Researcher: The target is a bacterial BrnT family toxin: MKIECNPAKDKINQKKHGISLAAAAGMDWSRATIIQDERYDYGEDRYWVVDYIDNGKRLYILACTMQGQIIRAISLRKANKREVKRYGKQD

The starting antibody Fv, numbered sequentially along each chain, is: VH: QVQLQESGGDLVKPGGSLRLSCAASGFELKFAEMNWVRQAPGKGLEWLSSINTNGRTINYADSVKGRFTISRDNAKNSLYLQMNSLRAEDTAVYYCARDYQTYLDTYALKYWGQGTLVTVSS VL: QSALTQPPSASGSPGQSVTISCTGTSSDVENLEDASWYQQHPGKAPKLMIYEVSKRPSGVPDRFSGSKSGNTASLTVSGLQAEDEADYFCSSVGSNNALVFGGGTKLTVL

Co-folded model of the target and the binder:
């Protein structure tokens, strides 16, 4: 899988969420939870990817599109409390 | 057009086993969280089990834990429920259902099959 | 016995409004922030009418509305029509990420 980031969207994401879209490469794509996003008719298929980054302690949510083996990152943010309860590791 | 079709409902004796299937079309199952729900004749809905998109997170209702096993085969676009040690109270219509994925913390079932009848009787 | 309590029946005349309640009765159902409502006609699968307390899926008429106060969720059906005669179930997530359904309310349109 190859991650593509629009530079303008990356700057917005860093300003809004304090993290670069490129950090999504640190997710474990072999185990990440990938869920289809049905909020709107986007005219394209959109997904959430839920995982930790670089064996870190914080769960992240990546919004993206997928076309073949290319992932186009849209936004990357920390998971909220309810999302952590549902998708976080329970050790 | 999202569609779910259950199959495998049958008449079975107490203590027996049965395997239900749910064929999905109109979406890729590997991107959907799936559930089994049953309804005894003339009774309400009872959630039984859920399975996340990659099969790593599975939950069961206490009433079926240890007897029922949910599984998925994403390559075949199919969901399964293996039912063992069946009892008369397991008599119900069994539905497969897909979560409505509008928010990651939504617990709502938007898409349902038409159900398959399981009867447990001597 | 369900952790979500609904009245077993409700009724109204065409054009009127009816409200069906759903009350959390145990600590297993926290605060109903995820409350959903399903309509079921005889012999049919349930249909999602309301999710996240008050949101409607596409295709559900706006005469169906949802709300909550404390640990009680409510479904209101305004402008009652004959086809609204059905069973209605609330649901909410419990502890351990298990989904819980209420016992159901049979709505009769007089």
């Amino acid at each position: 899988m190859k991650i593509e980031c629009n530079p303008a969207k990356d700057k917005i994401n860093q300003k809004k969420h304090g993290i670069s879209l490129a950090a999504a490469a640190g997710m474990d794509w072999s185990r990440a939870t990938i869920i289809q996003d049905e909020r709107y008719d986007y005219g394209e298929d959109r997904y959430w990817v839920v995982d930790y980054i670089d064996n870190g302690k914080r769960l992240y949510i990546l919004a993206c599109t997928m076309q073949g083996q290319i992932i186009r990152a849209i936004s990357l943010r920390k998971a909220n409390k309810r999302e952590v309860k549902r998708y976080g590791k329970q050790d | 057009q999202v569609q779910l079709q259950e199959s495998g409902g049958d008449l079975v004796k107490p203590g027996g086993s049965l395997r239900l299937s749910c064929a999905a079309s109109g979406f890729e199952l590997k991107f959907a969280e799936m559930n089994w729900v049953r309804q005894a004749p003339g009774k309400g809905l009872e959630w039984l089990s859920s399975i996340n998109t990659n099969g790593r997170t599975i939950n069961y209702a206490d009433s079926v834990k240890g007897r029922f096993t949910i599984s998925r085969d994403n390559a075949k676009n199919s969901l399964y429920l293996q039912m063992n040690s069946l009892r008369a109270e397991d008599t119900a219509v069994y539905y497969c259902a897909r979560d409505y994925q509008t928010y990651l913390d939504t617990y709502a079932l938007k898409y349902w099959g038409q159900g398959t009848l399981v009867t447990v009787s001597s | 016995q369900s952790a979500l309590t609904q009245p077993p029946s409700a009724s109204g005349s065409p054009g009127q409004s009816v409200t069906i309640s759903c009350t959390g009765t145990s600590s297993d159902v926290e605060n109903l922030e995820d409350a959903s409502w399903y309509q079921q006609h005889p012999g049919k699968a349930p249909k999602l009418m309301i999710y996240e307390v008050s949101k409607r899926p596409s295709g559900v008429p706006d005469r169906f509305s949802g709300s909550k106060s404390g640990n009680t969720a409510s479904l209101t059906v305004s402008g009652l029509q004959a086809e609204d005669e059905a069973d209605y179930f609330c649901s909410s997530v419990g502890s351990n990420n298990a989904l819980v359904f209420g016992g159901g309310t049979k709505l009769t349109v007089l």

Modeller: All structures and effects on binding described here are computed by a structure prediction model, not measured in a laboratory.

Researcher: What does the heavy-chain variant H:Phe31Ile/H:Glu33Arg/H:Arg56Phe/H:Asp105Phe do?

Modeller: With target residues left unprefixed, H:Phe31 rests against Ile34, Gln36 and Tyr47, and H:Arg56 against Arg31. H:Glu33 and H:Asp105 form salt bridges with Arg86 and Arg82, respectively. The variant scores far below the starting design, which remains our template, the best design so far. No reliable binding arrangement emerges. Removing acids that face target arginines is a plausible cause, but no substitution is isolated.

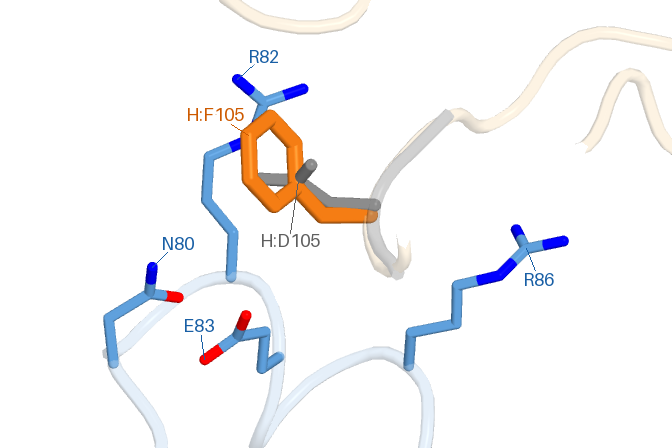
H:Asp105Phe is shown with the old side chain gray, the new one orange, and target Asn80, Arg82, Glu83 and Arg86 blue. Dashes in these pictures mark polar contacts in a single prediction; a bond that most other predictions lack is treated as absent in the text.

Researcher: And H:Phe31Leu/H:Asn54Gln/H:Asp99Glu/H:Tyr100Arg?

Modeller: H:Phe31 covers the target's Ile34 patch, H:Asn54 hydrogen-bonds to the Arg31 backbone, H:Asp99 pairs with Arg86, and H:Tyr100 grazes Glu38. This set is predicted to impair binding severely, and the antibody cannot be placed with confidence. Even similar side chains may misplace their polar groups when lengthened, though either lost ring could also matter.

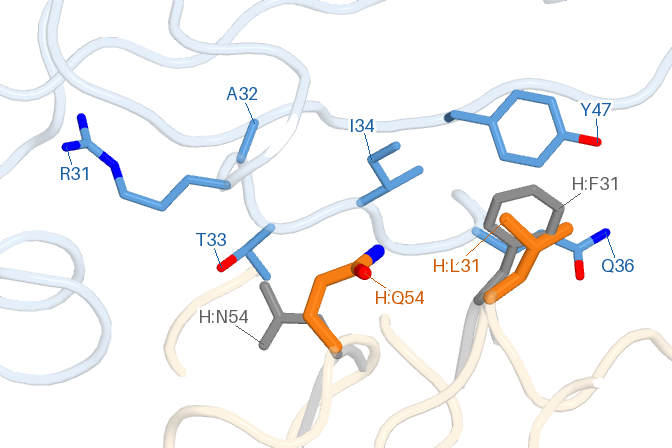
H:Phe31Leu/H:Asn54Gln is shown with target Arg31, Ile34, Gln36 and Tyr47.

Researcher: What about H:Thr102Lys/H:Tyr107Trp?

Modeller: Both sit in CDR-H3, the third heavy-chain binding loop, where H:Thr102 contacts target Arg39 and H:Tyr107 lies against Arg86. The modelled interaction gets stronger, and this becomes the template. Both contacts persist, and the lysine adds a hydrogen bond to the Arg39 backbone. Its reach may help, as may tryptophan's broader ring against arginine, but their contributions cannot be separated.

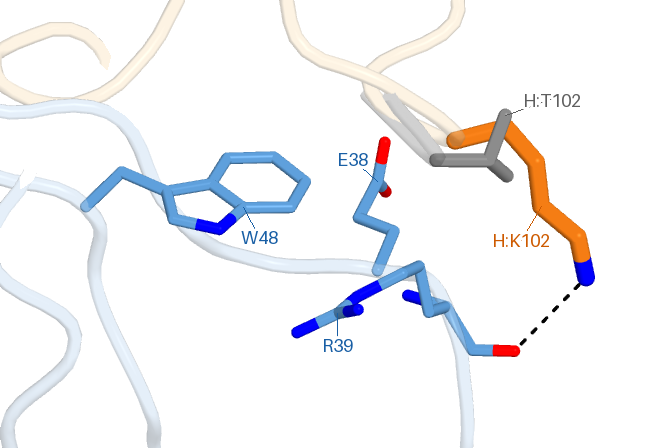
H:Thr102Lys is shown with target Glu38, Arg39 and Trp48.

Researcher: How does H:Asn52Tyr/H:Thr53Ile/H:Tyr103Thr/H:Trp107Phe fare?

Modeller: In CDR-H2, H:Asn52 hydrogen-bonds to target Thr33, and H:Thr53 to the Ile34 backbone. H:Tyr103 leans on Arg39 and H:Trp107 on Arg86. The combination is predicted to be strongly deleterious. There is no dependable structure to inspect, but larger residues at H:52 and H:53 might crowd the target strand.

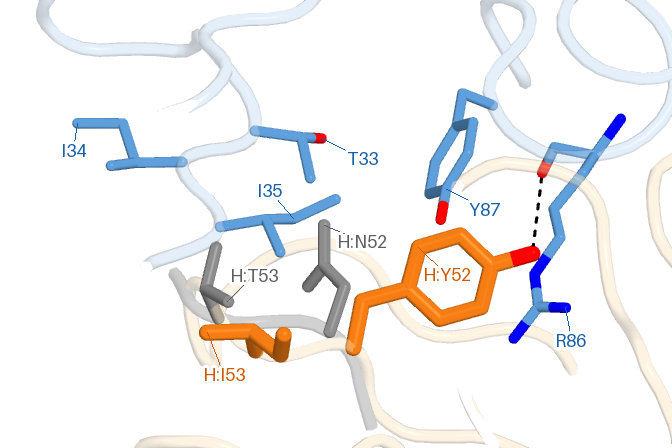
H:Asn52Tyr/H:Thr53Ile is shown with target Thr33, Ile34, Ile35, Arg86 and Tyr87.

Researcher: What happens with H:Asn54Phe/H:Leu104Ile/H:Tyr111Asn/L:Asp34Gly, which includes a light-chain substitution?

Modeller: H:Asn54 bonds to the target backbone at Arg31 and Ala32. H:Leu104 nestles among Ile35, Trp48, Val50, Ile61, Glu83 and Tyr87, while H:Tyr111 and L:Asp34 only brush Glu38 and Arg82, respectively. The variant scores far below the template, with its placement unresolved. Isoleucine branches closer to the backbone and may fit that largely hydrophobic pocket poorly, although the other substitutions could be responsible.

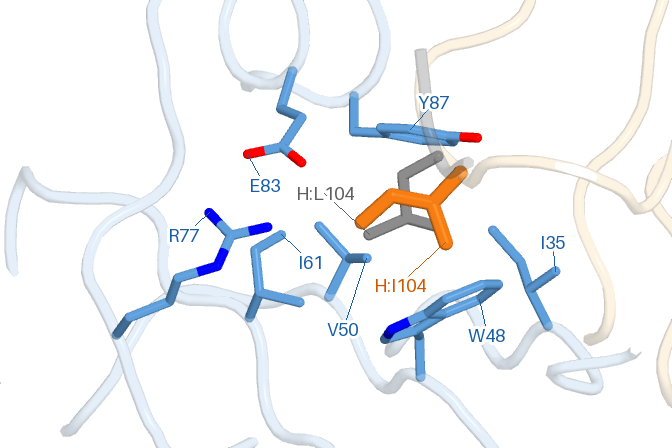
H:Leu104Ile is shown with target Ile35, Trp48, Val50, Ile61 and Tyr87.

Researcher: And H:Glu33Trp/H:Gln101Met/H:Lys102Glu/H:Asp105Thr?

Modeller: H:Glu33 bonds to target Arg86 and Tyr87, H:Gln101 to Gln36 and Glu38, H:Lys102 to the Arg39 backbone, and H:Asp105 to Arg82. The modelled interaction gets weaker. The new residues still touch the target: tryptophan at Tyr87, methionine at Ile35, glutamate at Arg39, and threonine at Arg82 and Glu83. However, the hydrogen bonds and salt bridges at these positions vanish, suggesting that packing cannot replace them all.

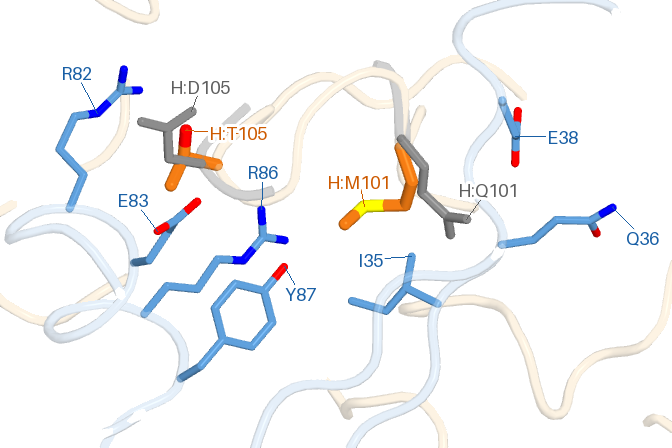
H:Gln101Met/H:Asp105Thr is shown with target Ile35, Gln36, Glu38, Arg82 and Glu83.

Researcher: What does H:Phe31Tyr/H:Arg98His do?

Modeller: H:Phe31 sits against target Ile34 and Tyr47 and pairs its backbone with that of Gln36, while H:Arg98 forms a salt bridge with Glu38. The pair is predicted to impair binding greatly and yields no trustworthy arrangement. Histidine, shorter and mostly uncharged, probably cannot sustain the bridge, and tyrosine's hydroxyl may also be hard to accommodate.

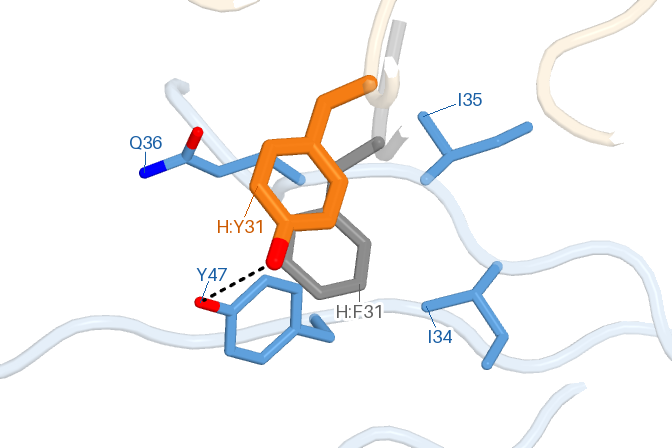
H:Phe31Tyr is shown with target Ile34, Ile35, Gln36 and Tyr47.

Researcher: What about L:Ser95Lys?

Modeller: L:Ser95, in CDR-L3, has no consistent contact with the target. The substitution is predicted to be neutral and is not kept. Lysine finds no partner either, which probably explains the result.

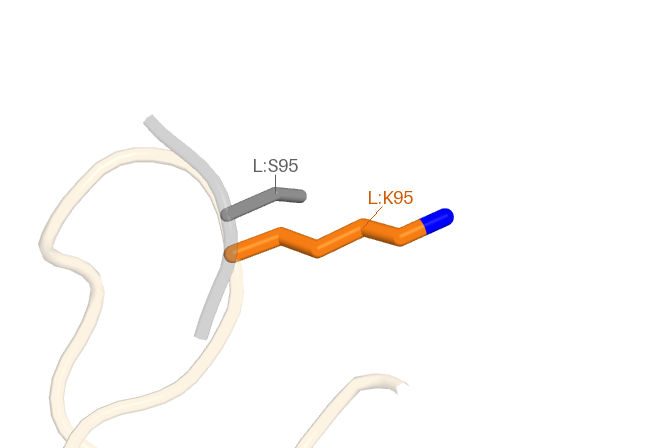
L:Ser95Lys is shown with no target residue near enough to draw.

Researcher: And its neighbour, L:Gly94Ser?

Modeller: L:Gly94 lightly touches target Lys85. This variant scores about level with the template, so glycine stays. The serine backbone and L:Asn97 both gain hydrogen bonds to Lys85, and the contacts do not explain why no benefit follows.

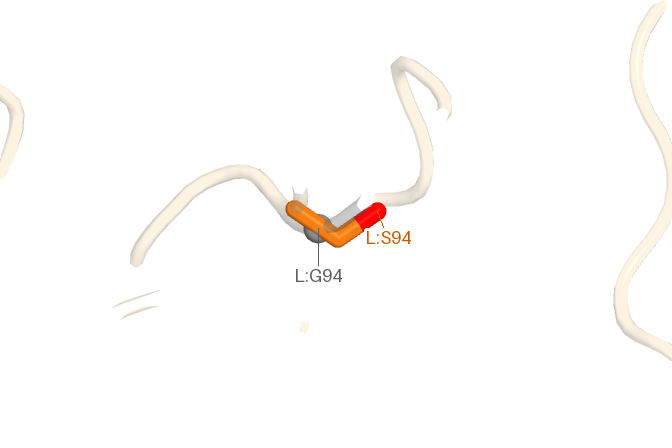
L:Gly94Ser is shown with no target residue within drawing range.

Researcher: How does H:Tyr103Ser fare?

Modeller: H:Tyr103 lies against target Arg39. The substitution is predicted to improve binding and joins the template. Serine only skims Trp48, and H:Tyr111 now settles against Glu38, while backbone hydrogen bonds from H:Leu104 to Tyr87 and H:Asp105 to Arg82 disappear. These contacts do not readily explain the gain; perhaps a small residue lets the loop sit more comfortably.

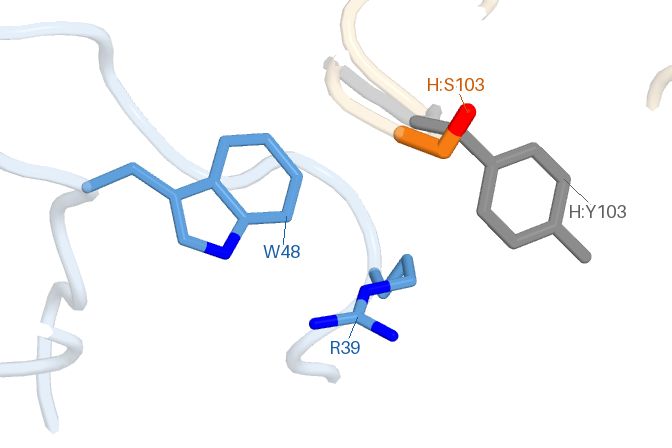
H:Tyr103Ser is shown with target Arg39 and Trp48.

Researcher: What happens with H:Phe31Trp/H:Thr53Phe?

Modeller: H:Phe31 contacts target Ile34, Gln36 and Tyr47. H:Thr53 touches Ile34 and Ile35 and bonds to the Ile34 backbone. The modelled interaction gets much weaker. Tryptophan keeps the backbone bond to Gln36 but no longer packs against it, and phenylalanine lies on Ala32 and Thr33 instead. H:Glu33 also loses Tyr87, and H:Asn54 its bond to Arg31, so the added bulk seems to displace neighbouring contacts.

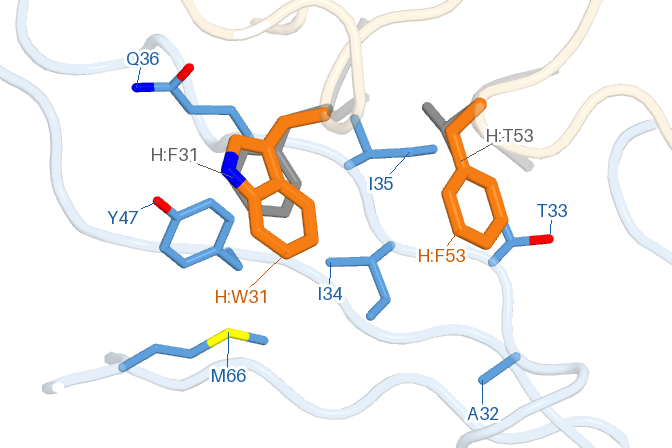
H:Phe31Trp/H:Thr53Phe is shown with target Ala32, Thr33, Ile34, Gln36 and Tyr47.

Researcher: And H:Tyr100Lys/H:Gln101Ile/H:Ser103Thr/H:Leu104Met?

Modeller: H:Tyr100 rests on target Glu38, H:Gln101 bonds to Gln36 and Glu38, H:Ser103 grazes Trp48, and H:Leu104 fills the hydrophobic pocket. The variant scores far below the template, and no convincing complex forms. Isoleucine cannot make glutamine's side-chain hydrogen bond, and methionine may suit the pocket less well, but both explanations are conjecture.

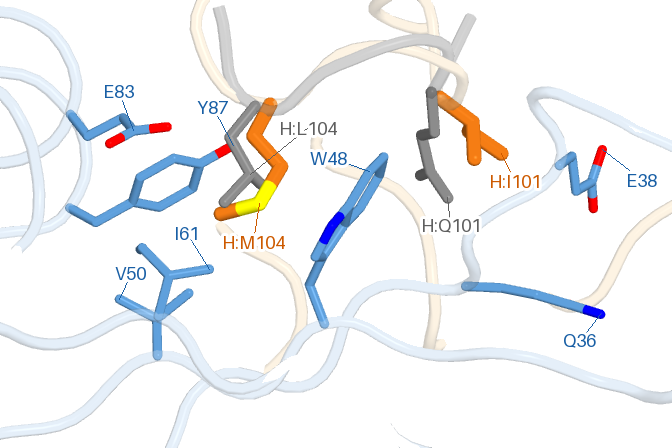
H:Gln101Ile/H:Leu104Met is shown with target Gln36, Glu38, Trp48, Val50, Ile61 and Tyr87.

Researcher: What does L:Asn31Asp do?

Modeller: L:Asn31, in CDR-L1, makes no lasting target contact. The change is predicted to be neutral, leaving the template as it is. Aspartate does gain a salt bridge with target Arg82. That may add little because H:Asp105 already pairs with the same arginine.

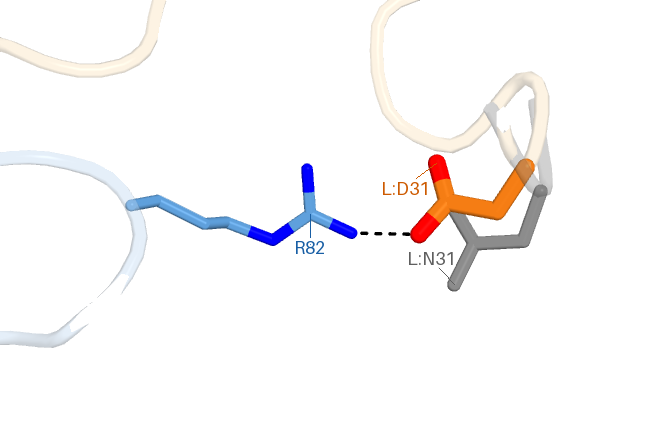
L:Asn31Asp is shown with target Arg82.

Researcher: What about H:Arg98Gln/H:Asp99Val/H:Gln101Arg/H:Ser103Ile?

Modeller: H:Arg98 and H:Asp99 form salt bridges with target Glu38 and Arg86, respectively. H:Gln101 bonds to Gln36 and Glu38, and H:Ser103 brushes Trp48. This set is predicted to be highly deleterious. Both original bridges go, as do hydrogen bonds from H:Leu104 to Arg86 and H:Tyr111 to Glu38, while isoleucine still only brushes Trp48. H:Arg101 makes its own bridge to Glu38, apparently too little compensation.

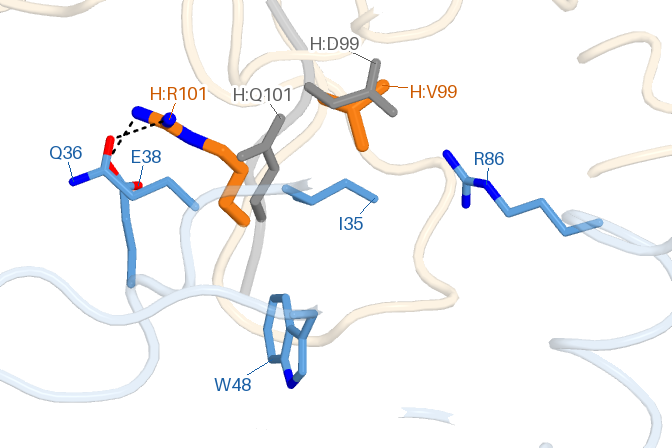
H:Asp99Val/H:Gln101Arg is shown with target Ile35, Gln36, Glu38, Trp48 and Arg86.

Researcher: How does L:Ser95Lys fare now that the template carries H:Ser103?

Modeller: L:Ser95 still lacks a regular target partner. The modelled interaction is essentially unchanged, and serine stays. Lysine again forms no stable contact, presumably because it lies outside the interface.

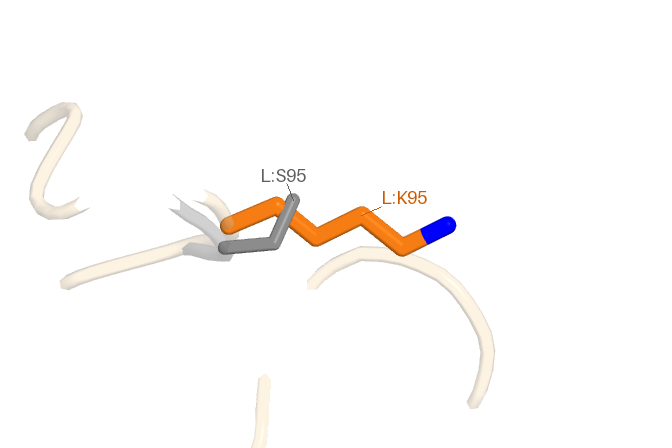
L:Ser95Lys is shown without target residues, none being close enough to draw.

Researcher: And H:Thr53Ala/H:Lys102Glu/H:Asp105Arg/H:Tyr111Arg?

Modeller: H:Thr53 bonds to the target's Ile34 backbone, H:Lys102 lies along Glu38 and Arg39, H:Asp105 pairs with Arg82, and H:Tyr111 bonds to Glu38. The variant scores far below the template. Alanine scarcely reaches the strand, and H:Arg111 loses hold of Glu38. H:Glu102 now sits against Glu38 and H:Arg105 against Arg82, so like-charge repulsion may compound the lost bonds, despite some new contacts elsewhere.

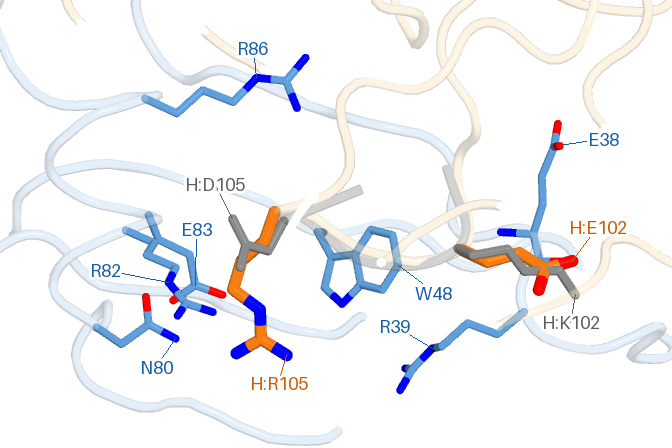
H:Lys102Glu/H:Asp105Arg is shown with target Glu38, Arg39, Arg82 and Glu83.

Researcher: What happens with H:Gln101Asn/H:Asp105Thr/H:Leu109Phe/L:Asn31Asp?

Modeller: H:Gln101 touches target Ile35 and bonds to Gln36 and Glu38, while H:Asp105 pairs with Arg82. Neither H:Leu109 nor L:Asn31 has a persistent target contact. The combination is predicted to be beneficial and becomes the template. Asparagine preserves glutamine's contacts, threonine rests against Arg82 and Glu83, and H:Phe109 finds no regular partner. L:Asp31 takes over the Arg82 salt bridge. L:Asn97 gains a hydrogen bond to Lys85, while H:Thr106 loses its backbone bond to Arg86. Moving the acid to the light chain may satisfy Arg82 while easing repulsion from Glu83, though no single substitution can take the credit.

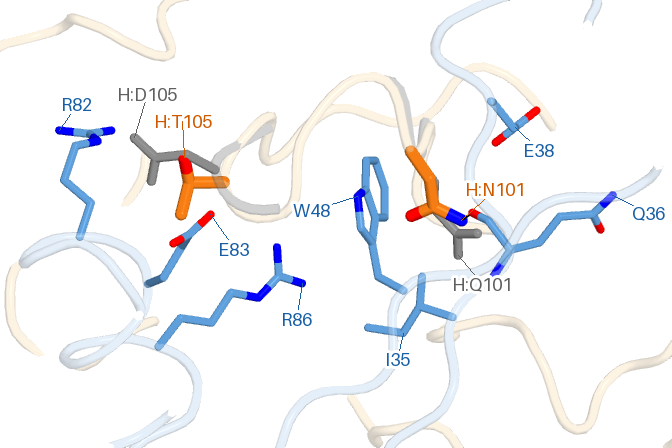
H:Gln101Asn/H:Asp105Thr is shown with target Ile35, Gln36, Glu38, Arg82 and Glu83.

Researcher: Which design is best overall?

Modeller: It carries H:Gln101Asn/H:Thr102Lys/H:Tyr103Ser/H:Asp105Thr/H:Tyr107Trp/H:Leu109Phe/L:Asn31Asp and scores far above the start, with a confidently predicted interface. Its sequence is: VH: QVQLQESGGDLVKPGGSLRLSCAASGFELKFAEMNWVRQAPGKGLEWLSSINTNGRTINYADSVKGRFTISRDNAKNSLYLQMNSLRAEDTAVYYCARDYNKSLTTWAFKYWGQGTLVTVSS VL: QSALTQPPSASGSPGQSVTISCTGTSSDVEDLEDASWYQQHPGKAPKLMIYEVSKRPSGVPDRFSGSKSGNTASLTVSGLQAEDEADYFCSSVGSNNALVFGGGTKLTVL

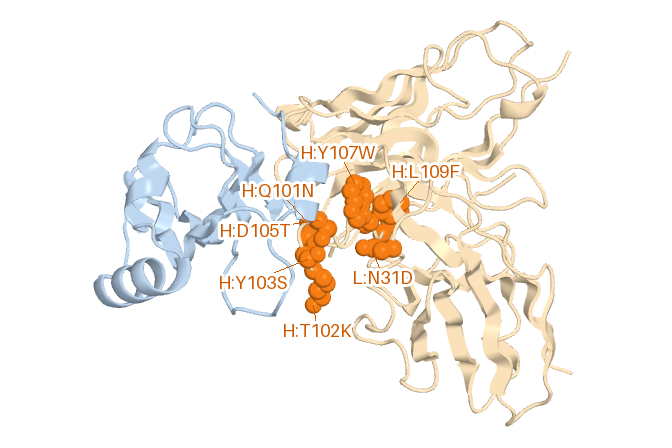
The whole complex is shown with the target pale blue, the binder pale orange, and side chains that differ from the start as orange spheres.

Researcher: What does this target want from a binder?

Modeller: The predictions favor a hydrophobic anchor surrounded by matched charges. H:Leu104 occupies the pocket lined by target Ile35, Trp48, Val50, Ile61 and Tyr87, and H:Phe31 covers Ile34 and Tyr47. Around them, H:Glu33 and H:Asp99 meet Arg86, H:Arg98 meets Glu38, and an acid meets Arg82, supplied in the best design by L:Asp31.

They also favor compact polar residues at H:53 and H:54, and an amide at H:101 that can bond to the target's Gln36 backbone. Lysine at H:102 and tryptophan at H:107 are favored as a pair. Serine in place of tyrosine at H:103 is the only substitution shown to give a predicted gain on its own.

The predictions argue against bulky residues at H:52 to H:54, replacing H:Phe31 or H:Leu104, breaking the salt bridges to Glu38 and Arg86, and placing an acid at H:102 or a base at H:105. Those warnings come from combined substitutions, so each position's share is uncertain. An extra hydrogen bond or salt bridge at the rim is not enough by itself to improve predicted binding.